Recognizing a tryptophan-bearing helix on an AraC family regulator

How does a small protein grip a surface where aromatic rings, aliphatic side chains and polar backbone groups lie side by side? It must cover the oily parts without leaving the polar ones unpaired. That problem is posed here by a putative AraC family transcriptional regulator from Dibbivirus, and the binder is a helical miniprotein of 82 residues. All structures and binding effects described here are inferred by computation, not observed in experiments.

Target sequence: MNVSIRAIQAIMENAIEDGKNVRVGNIERALGYYRCSWGEEFSKVTGLTPASYMRYFRMRCICQDLATSKHSLLDIAEYYGRSLSYFCRDFKKLIGMTPGEYRKLNHNGRAVVLHSVFWAYPFLTDFTSFRPLLLK

Starting binder: MSVEEVLEEIAEFFREYISSATFELDYENRKEKAREFRKAVREVGADEVRKRLSKVNDKYLRIFIQSIVNMVEEEEEEEEEE

The predicted pose of the binder on its target:
């Protein structure tokens, strides 16, 4: 049985949006015992390894939470299972500015940042559907 | 191509397609452009491009260039492990 790459993405995305720590092994278990080389096909379709896709998607969710909520940086970091220091450092490395700087941008500035970071990954730049607000 | 020429091509693409809140570029064009920019950055050296980021005054352009450099550095790390 061939496994849909989009179905795998949905499993990753749902878990990350729920604040769960998801790993490749969790995804393989959810798909059953079926052994296939899905990681290579995943990378061909998405442009990212499975692990990188999850890291990039999580960061995309954080950007939405920064834009749409007033939760503290600490609250957001804890929701995604990160210390505050790791959260800020990883955010700056991937996004190119601090979480605080990103939060202060207007709508247009944030859009340009998201385009600049995620433009090459079509599933991460779907601007017609933002995930709803962070659950507490 | 020189490092400066690579940066100018990236900057032109940024100004035309990336710097707008109404970004529109179809999937195939994005894939091809990403491949083109990664190849160009790899040829001139990711380190050389990263050294020049401090001279880029537009913060959004700097972020865009940095994202391309990150892609290249990740590819090079994977190849070294193999």

The site centers on a target helix bearing His115, Ser116 and Trp119, followed by a loop containing Tyr121 and Pro122. The starting binder surrounds Trp119 with Phe13 and Ile18 from helix 1, Phe23 from the next loop, Arg30, Lys33, Ala34 and Phe37 from helix 2, and Phe64 from helix 4. Each candidate carries several binder mutations and is compared with the parent, the best design so far.

The first candidate combines isoleucine 18 to glutamine, serine 20 to tyrosine and arginine 30 to tryptophan, and is far inferior by the score. Ile18 lies against the target's His115, Ser116 and Trp119, whereas neither polar Gln18 nor Tyr20 finds a steady partner. Trp30 still meets target Trp119 but gives up arginine's hydrogen bonds to that residue's backbone and to Thr125. The binder also shifts position.

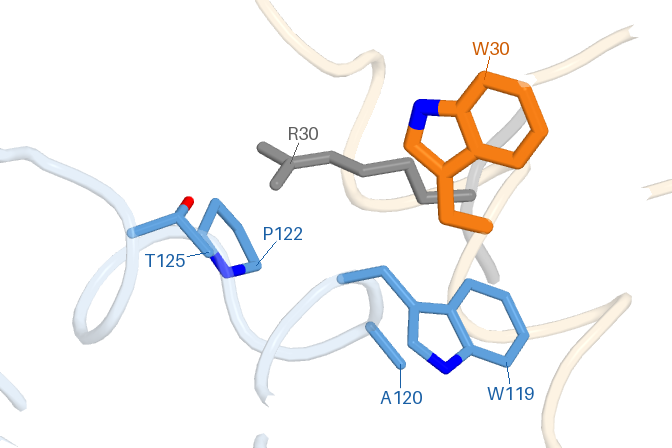
Arginine 30 to tryptophan near target Trp119, Pro122 and Thr125, with the old side chain gray, the new one orange and target residues blue. Throughout, dashed lines are the polar contacts of just the one model drawn; the text goes by what most predictions agree on, which may be fewer bonds.

Isoleucine 18 to leucine, alanine 34 to glutamate and glutamate 74 to tyrosine yield an inferior candidate. Glu34 hydrogen-bonds to target Tyr121, and Tyr74, on helix 4, spreads over target Arg55, Tyr56 and Leu94. Yet Leu18 loses isoleucine's contacts, suggesting that shape matters there as well as hydrophobicity.

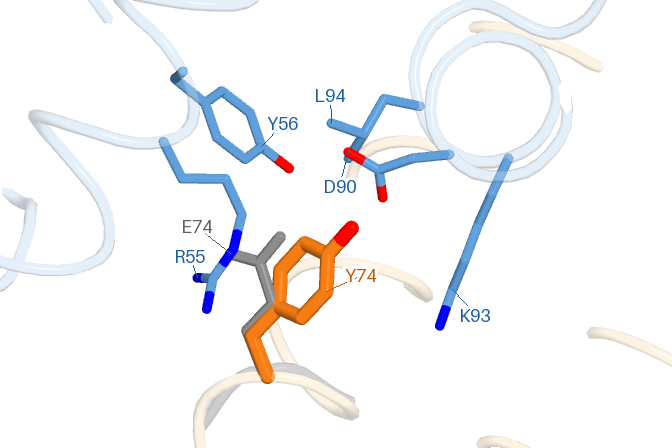
Glutamate 74 to tyrosine near target Arg55, Tyr56 and Leu94, with the old binder laid onto the new pose.

With arginine 30 to leucine, lysine 33 to proline and asparagine 70 to aspartate, the result is greatly inferior. Leu30 touches target Trp119, but its side chain cannot donate hydrogen bonds. Pro33 only grazes that ring and may distort helix 2, since proline lacks an amide hydrogen. Asp70 forms no lasting contact.

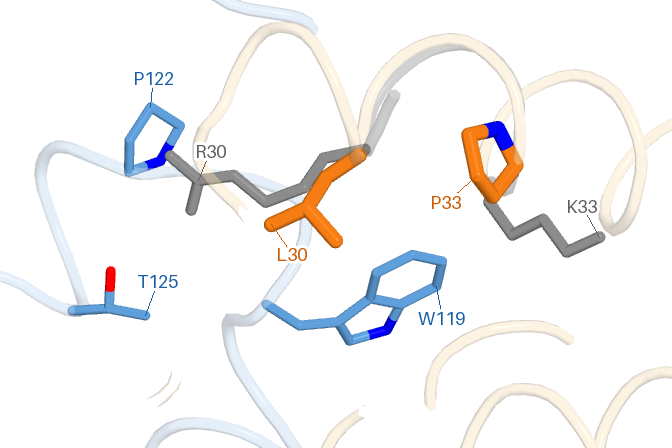
Arginine 30 to leucine and lysine 33 to proline beside target Trp119, Pro122 and Thr125.

Changing phenylalanine 23 to glycine and tyrosine 27 to alanine proves inferior by the score. Gly23 has nothing with which to cover the target's His115 and Trp119. Ala27, on helix 2, still reaches target Pro122 but lacks tyrosine's hydrogen bond to the Val45 backbone. Lost surface and a lost polar anchor may both contribute.

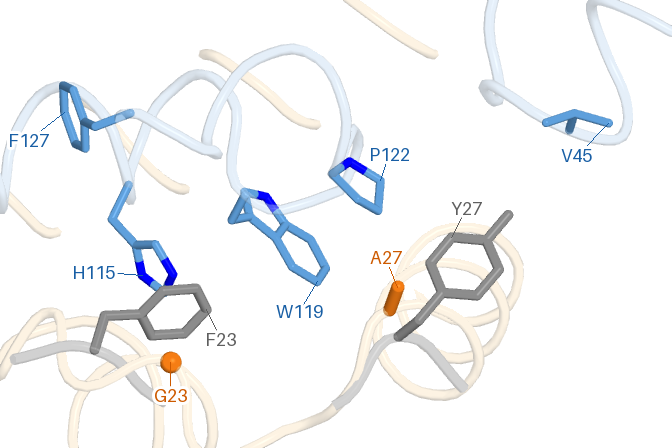
Tyrosine 27 to alanine and phenylalanine 23 to glycine near target Val45, His115, Trp119 and Pro122.

A candidate bearing phenylalanine 14 to leucine, isoleucine 18 to glutamine and alanine 21 to lysine is inferior to the parent. None of the new side chains holds onto the target. Binder Tyr17 takes up contact with target His115 and Trp119, but apparently does not make up for Ile18.

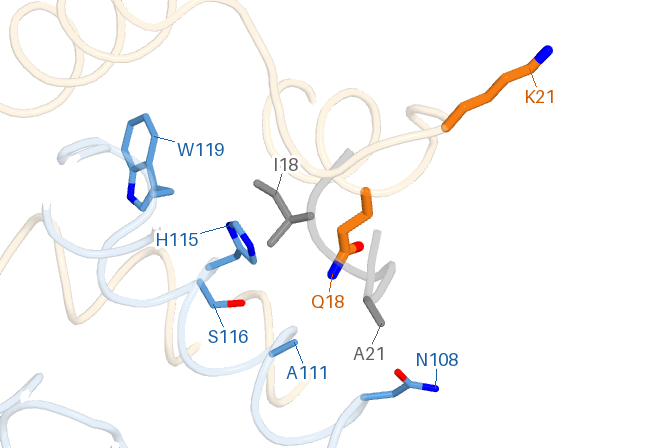
Isoleucine 18 to glutamine and alanine 21 to lysine near target Ala111, His115, Ser116 and Trp119.

Phenylalanine 23 to alanine, paired with methionine 71 to leucine, scores as inferior. On helix 4, Leu71 keeps the contact with target Tyr121 and adds Leu48 and Tyr56. Ala23, however, leaves the target's His115 and Trp119, so this loop position seems to need more bulk than a methyl group.

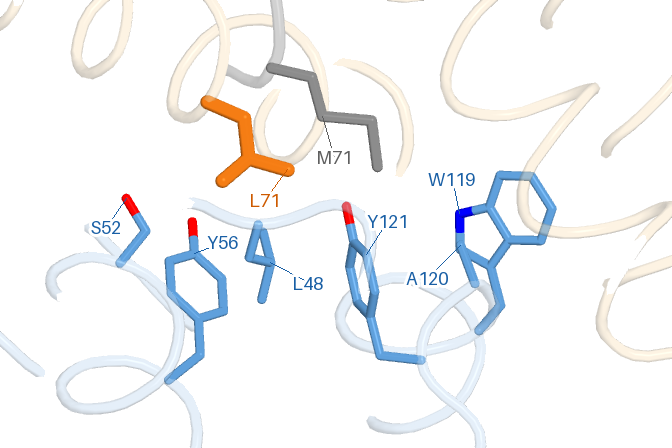
Methionine 71 to leucine near target Leu48, Tyr56 and Tyr121.

Serine 20 to histidine and phenylalanine 23 to isoleucine together are superior by the score, and this candidate becomes the parent. Ile23 covers the target's His115 and Trp119 as phenylalanine does, so an aromatic ring appears unnecessary. Where Ser20 merely brushes target His115, His20 hydrogen-bonds to it through its own backbone. Binder Lys31 also gains a bond to the target's Lys44 backbone. The loop may sit better, though neither mutation can be credited alone.

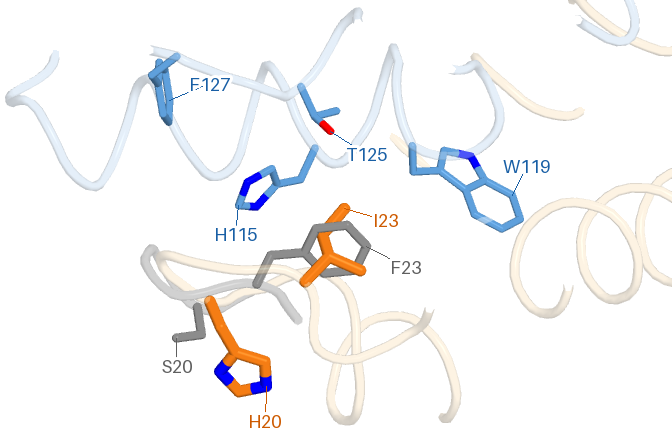
Phenylalanine 23 to isoleucine and serine 20 to histidine beside target His115, Trp119 and Thr125.

Phenylalanine 14 to leucine, alanine 21 to leucine and tyrosine 27 to histidine leave the design far inferior to this new parent. Leu14 stays marginal and Leu21 gains target His115, but His27 keeps only Pro122 of the target's Tyr121 and Pro122 pair. The unchanged Ile18 also loses its hold on the target helix, which may be the larger cost.

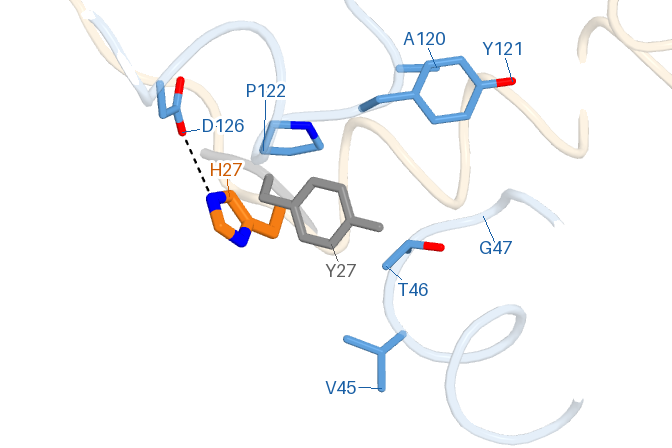
Tyrosine 27 to histidine near target Val45, Tyr121 and Pro122.

Three mutations in helix 4, lysine 59 to arginine, isoleucine 63 to methionine and phenylalanine 64 to isoleucine, give a much inferior score. Arg59 remains peripheral, Met63 trades target Gly96 for Val113, and Ile64 retains target Ser116 and Trp119. Binder Phe13 and Ile18 both lose contacts, which suggests that the changes disturb how helix 1 meets the target.

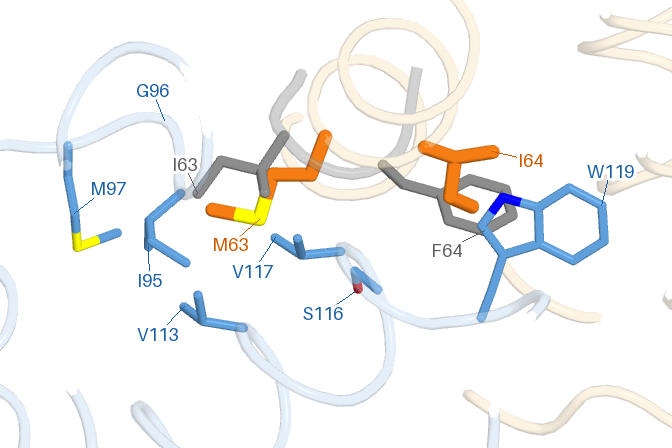
Isoleucine 63 to methionine and phenylalanine 64 to isoleucine near target Gly96, Val113, Ser116 and Trp119.

The combination of alanine 21 to arginine, lysine 33 to arginine and alanine 34 to serine is inferior by a wide margin. Arg21 hydrogen-bonds to target Asn108, while Arg33 and Ser34 still border target Trp119. But binder Ile23 leaves that ring and His20 loses its backbone bond. A gain at the rim seems poor compensation for losses at the center.

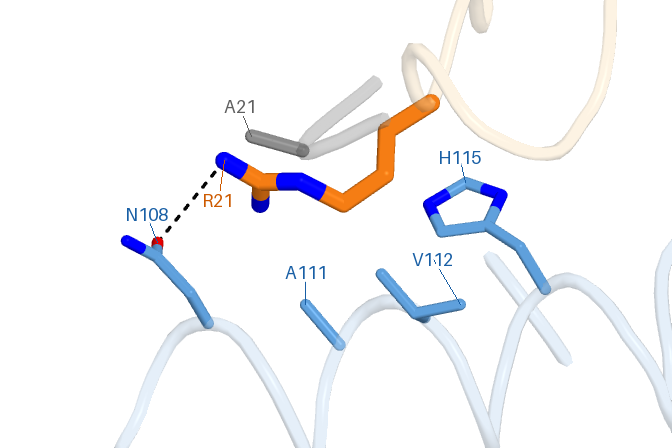
Alanine 21 to arginine beside target Asn108, Ala111 and His115.

For alanine 21 to tyrosine with lysine 31 to serine, the score is inferior. Tyr21 lies across the target's Ala111, Val112 and His115 and hydrogen-bonds to Asn108. Its backbone bonds to target His115 as His20 loses that link, while the shorter Ser31 forfeits the bond to target Lys44. These exchanges do not clearly explain the decline.

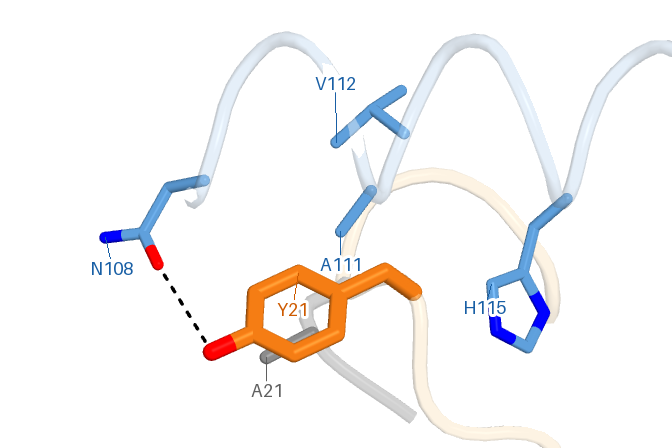
Alanine 21 to tyrosine beside target Asn108, Ala111, Val112 and His115.

Lysine 33 to aspartate and phenylalanine 64 to tryptophan produce a far inferior candidate. Both new residues keep their predecessors' partners, including target Trp119, yet binder His20 and Ile23 lose their contacts with target His115. A carboxylate beside the indole, or a larger ring in a fitted space, could unsettle the surrounding packing.

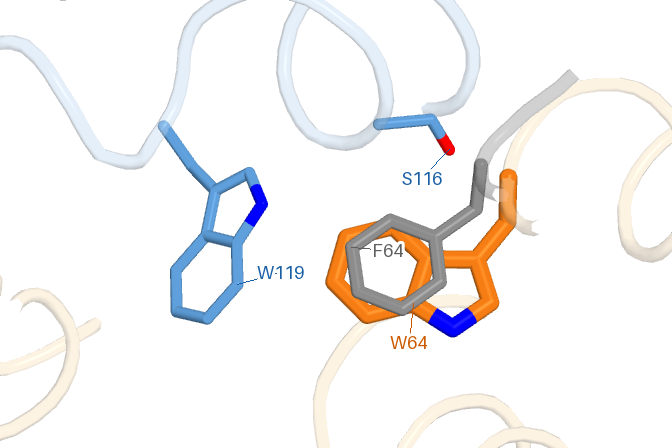
Phenylalanine 64 to tryptophan against target Ser116 and Trp119.

When isoleucine 18 to tyrosine accompanies threonine 22 to leucine, the outcome is greatly inferior. Tyr18 hydrogen-bonds to target Ser116 and the Val112 backbone but no longer covers Trp119, and Leu22 has no steady partner. Binder Ile23 loses both target rings, so the new polar bonds apparently come at the expense of nonpolar enclosure.

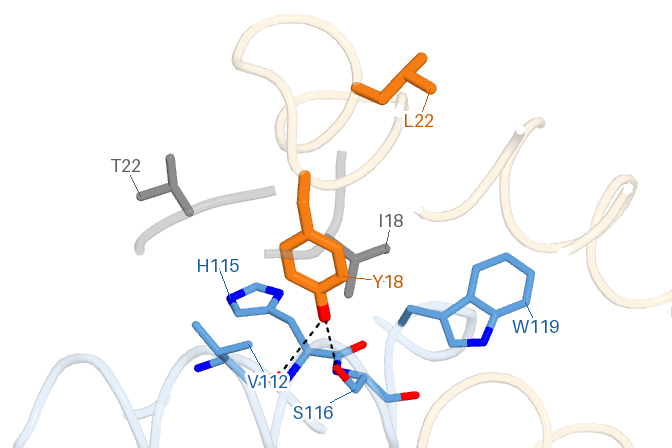
Isoleucine 18 to tyrosine and threonine 22 to leucine near target Val112, His115, Ser116 and Trp119.

Isoleucine 23 to leucine, isoleucine 63 to valine and glutamate 78 to leucine make a superior candidate, which is carried forward as the parent. Leu23 keeps target His115 and Trp119 and adds Thr125. The smaller Val63 preserves contact with target Gly96 and Ser116, and Leu78, near the end of helix 4, settles against target Thr49. Binder His20 and Lys31 lose their hydrogen bonds, but Ala21 and Tyr60 engage more of the target helix. Broader nonpolar contact plausibly explains the shared gain.

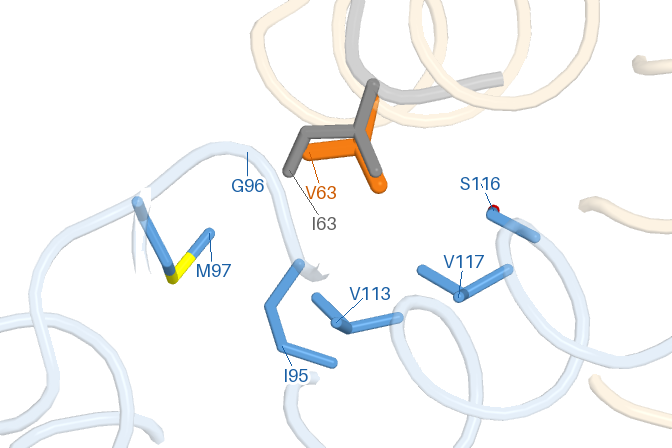
Isoleucine 63 to valine near target Gly96, Val113 and Ser116.

Against this parent, isoleucine 18 to aspartate plus phenylalanine 64 to valine is far inferior by the score. Asp18 brings a charge to a nonpolar position and loses isoleucine's contacts. Val64 still touches target Ser116 and Trp119 but offers less surface. The binder moves, and its Phe14 and Ala21 part from target Val112.

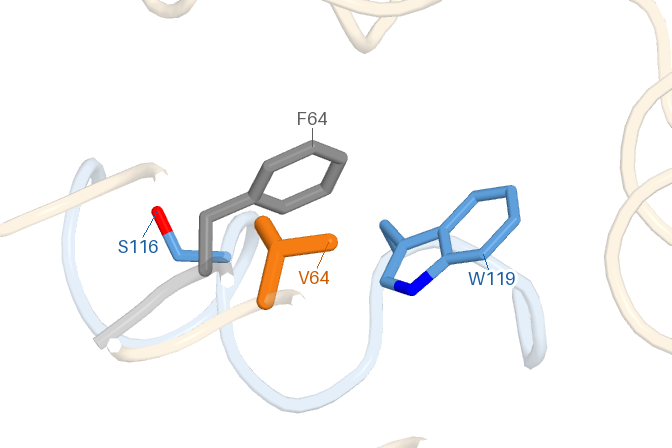
Phenylalanine 64 to valine beside target Ser116 and Trp119.

Arginine 30 to tyrosine, alanine 34 to isoleucine and phenylalanine 64 to leucine also prove greatly inferior. No reliable binding arrangement emerges, so new contacts cannot be assigned. All three positions border target Trp119 in the parent, and reshaping them together may spoil the space for its ring.

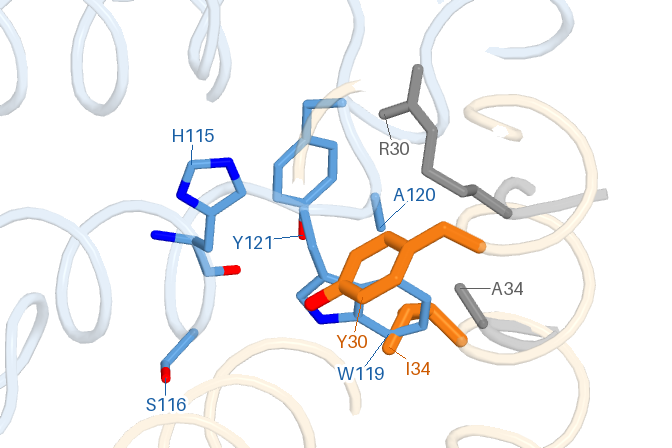
Arginine 30 to tyrosine and alanine 34 to isoleucine near target Trp119, Ala120 and Tyr121, with the variant laid onto the parent's pose.

Leucine 23 to phenylalanine with arginine 30 to lysine is inferior by the score. Phe23, well seated in the starting design, here only skims target His115. Lys30 keeps the charge and the contact with target Trp119 but not the hydrogen bond to its backbone, suggesting that charge alone cannot replace arginine's geometry.

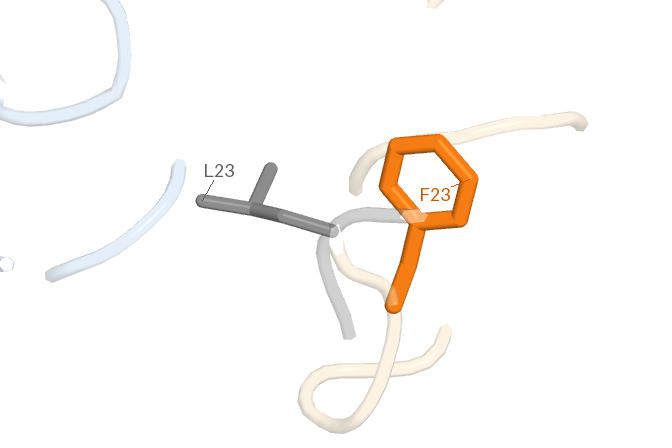
Leucine 23 to phenylalanine, with the old binder laid onto the new pose and no target residue near enough to be drawn.

The best design overall therefore carries serine 20 to histidine, phenylalanine 23 to leucine, isoleucine 63 to valine and glutamate 78 to leucine. It is superior to the start by the score, and its interface is predicted with confidence.

Final binder: MSVEEVLEEIAEFFREYISHATLELDYENRKEKAREFRKAVREVGADEVRKRLSKVNDKYLRVFIQSIVNMVEEEEELEEEE

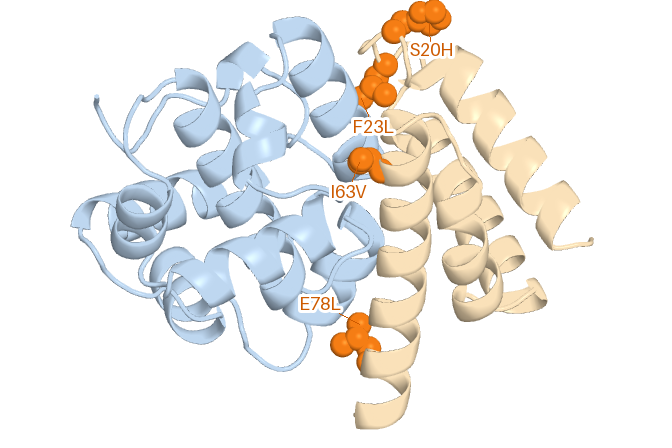
The whole final complex, with the target pale blue, the binder pale orange and side chains that differ from the start as orange spheres.

The predictions favor a binder that encloses target Trp119 while covering His115 and Ser116. On the binder, that means isoleucine at 18, a branched aliphatic residue at 23 and phenylalanine at 64, with Phe13, Lys33, Ala34 and Phe37 completing the enclosure. Binder Arg30 and Tyr27 supply hydrogen bonds to the target backbone at Trp119 and Val45, and Ser67 does so at Ser116. Farther out, binder Tyr60, Val63, Met71 and Leu78 extend the packing, and Glu73 pairs with target Lys93.

Because every candidate changes several residues, preferences at single positions remain inferences. With that caution, the predictions argue against replacing binder Ile18, Arg30 or Phe64, stripping the bulk from 23 or 27, and enlarging Ala21. Above all, they disfavor extra contacts at the rim that come with a looser fit around the target's tryptophan.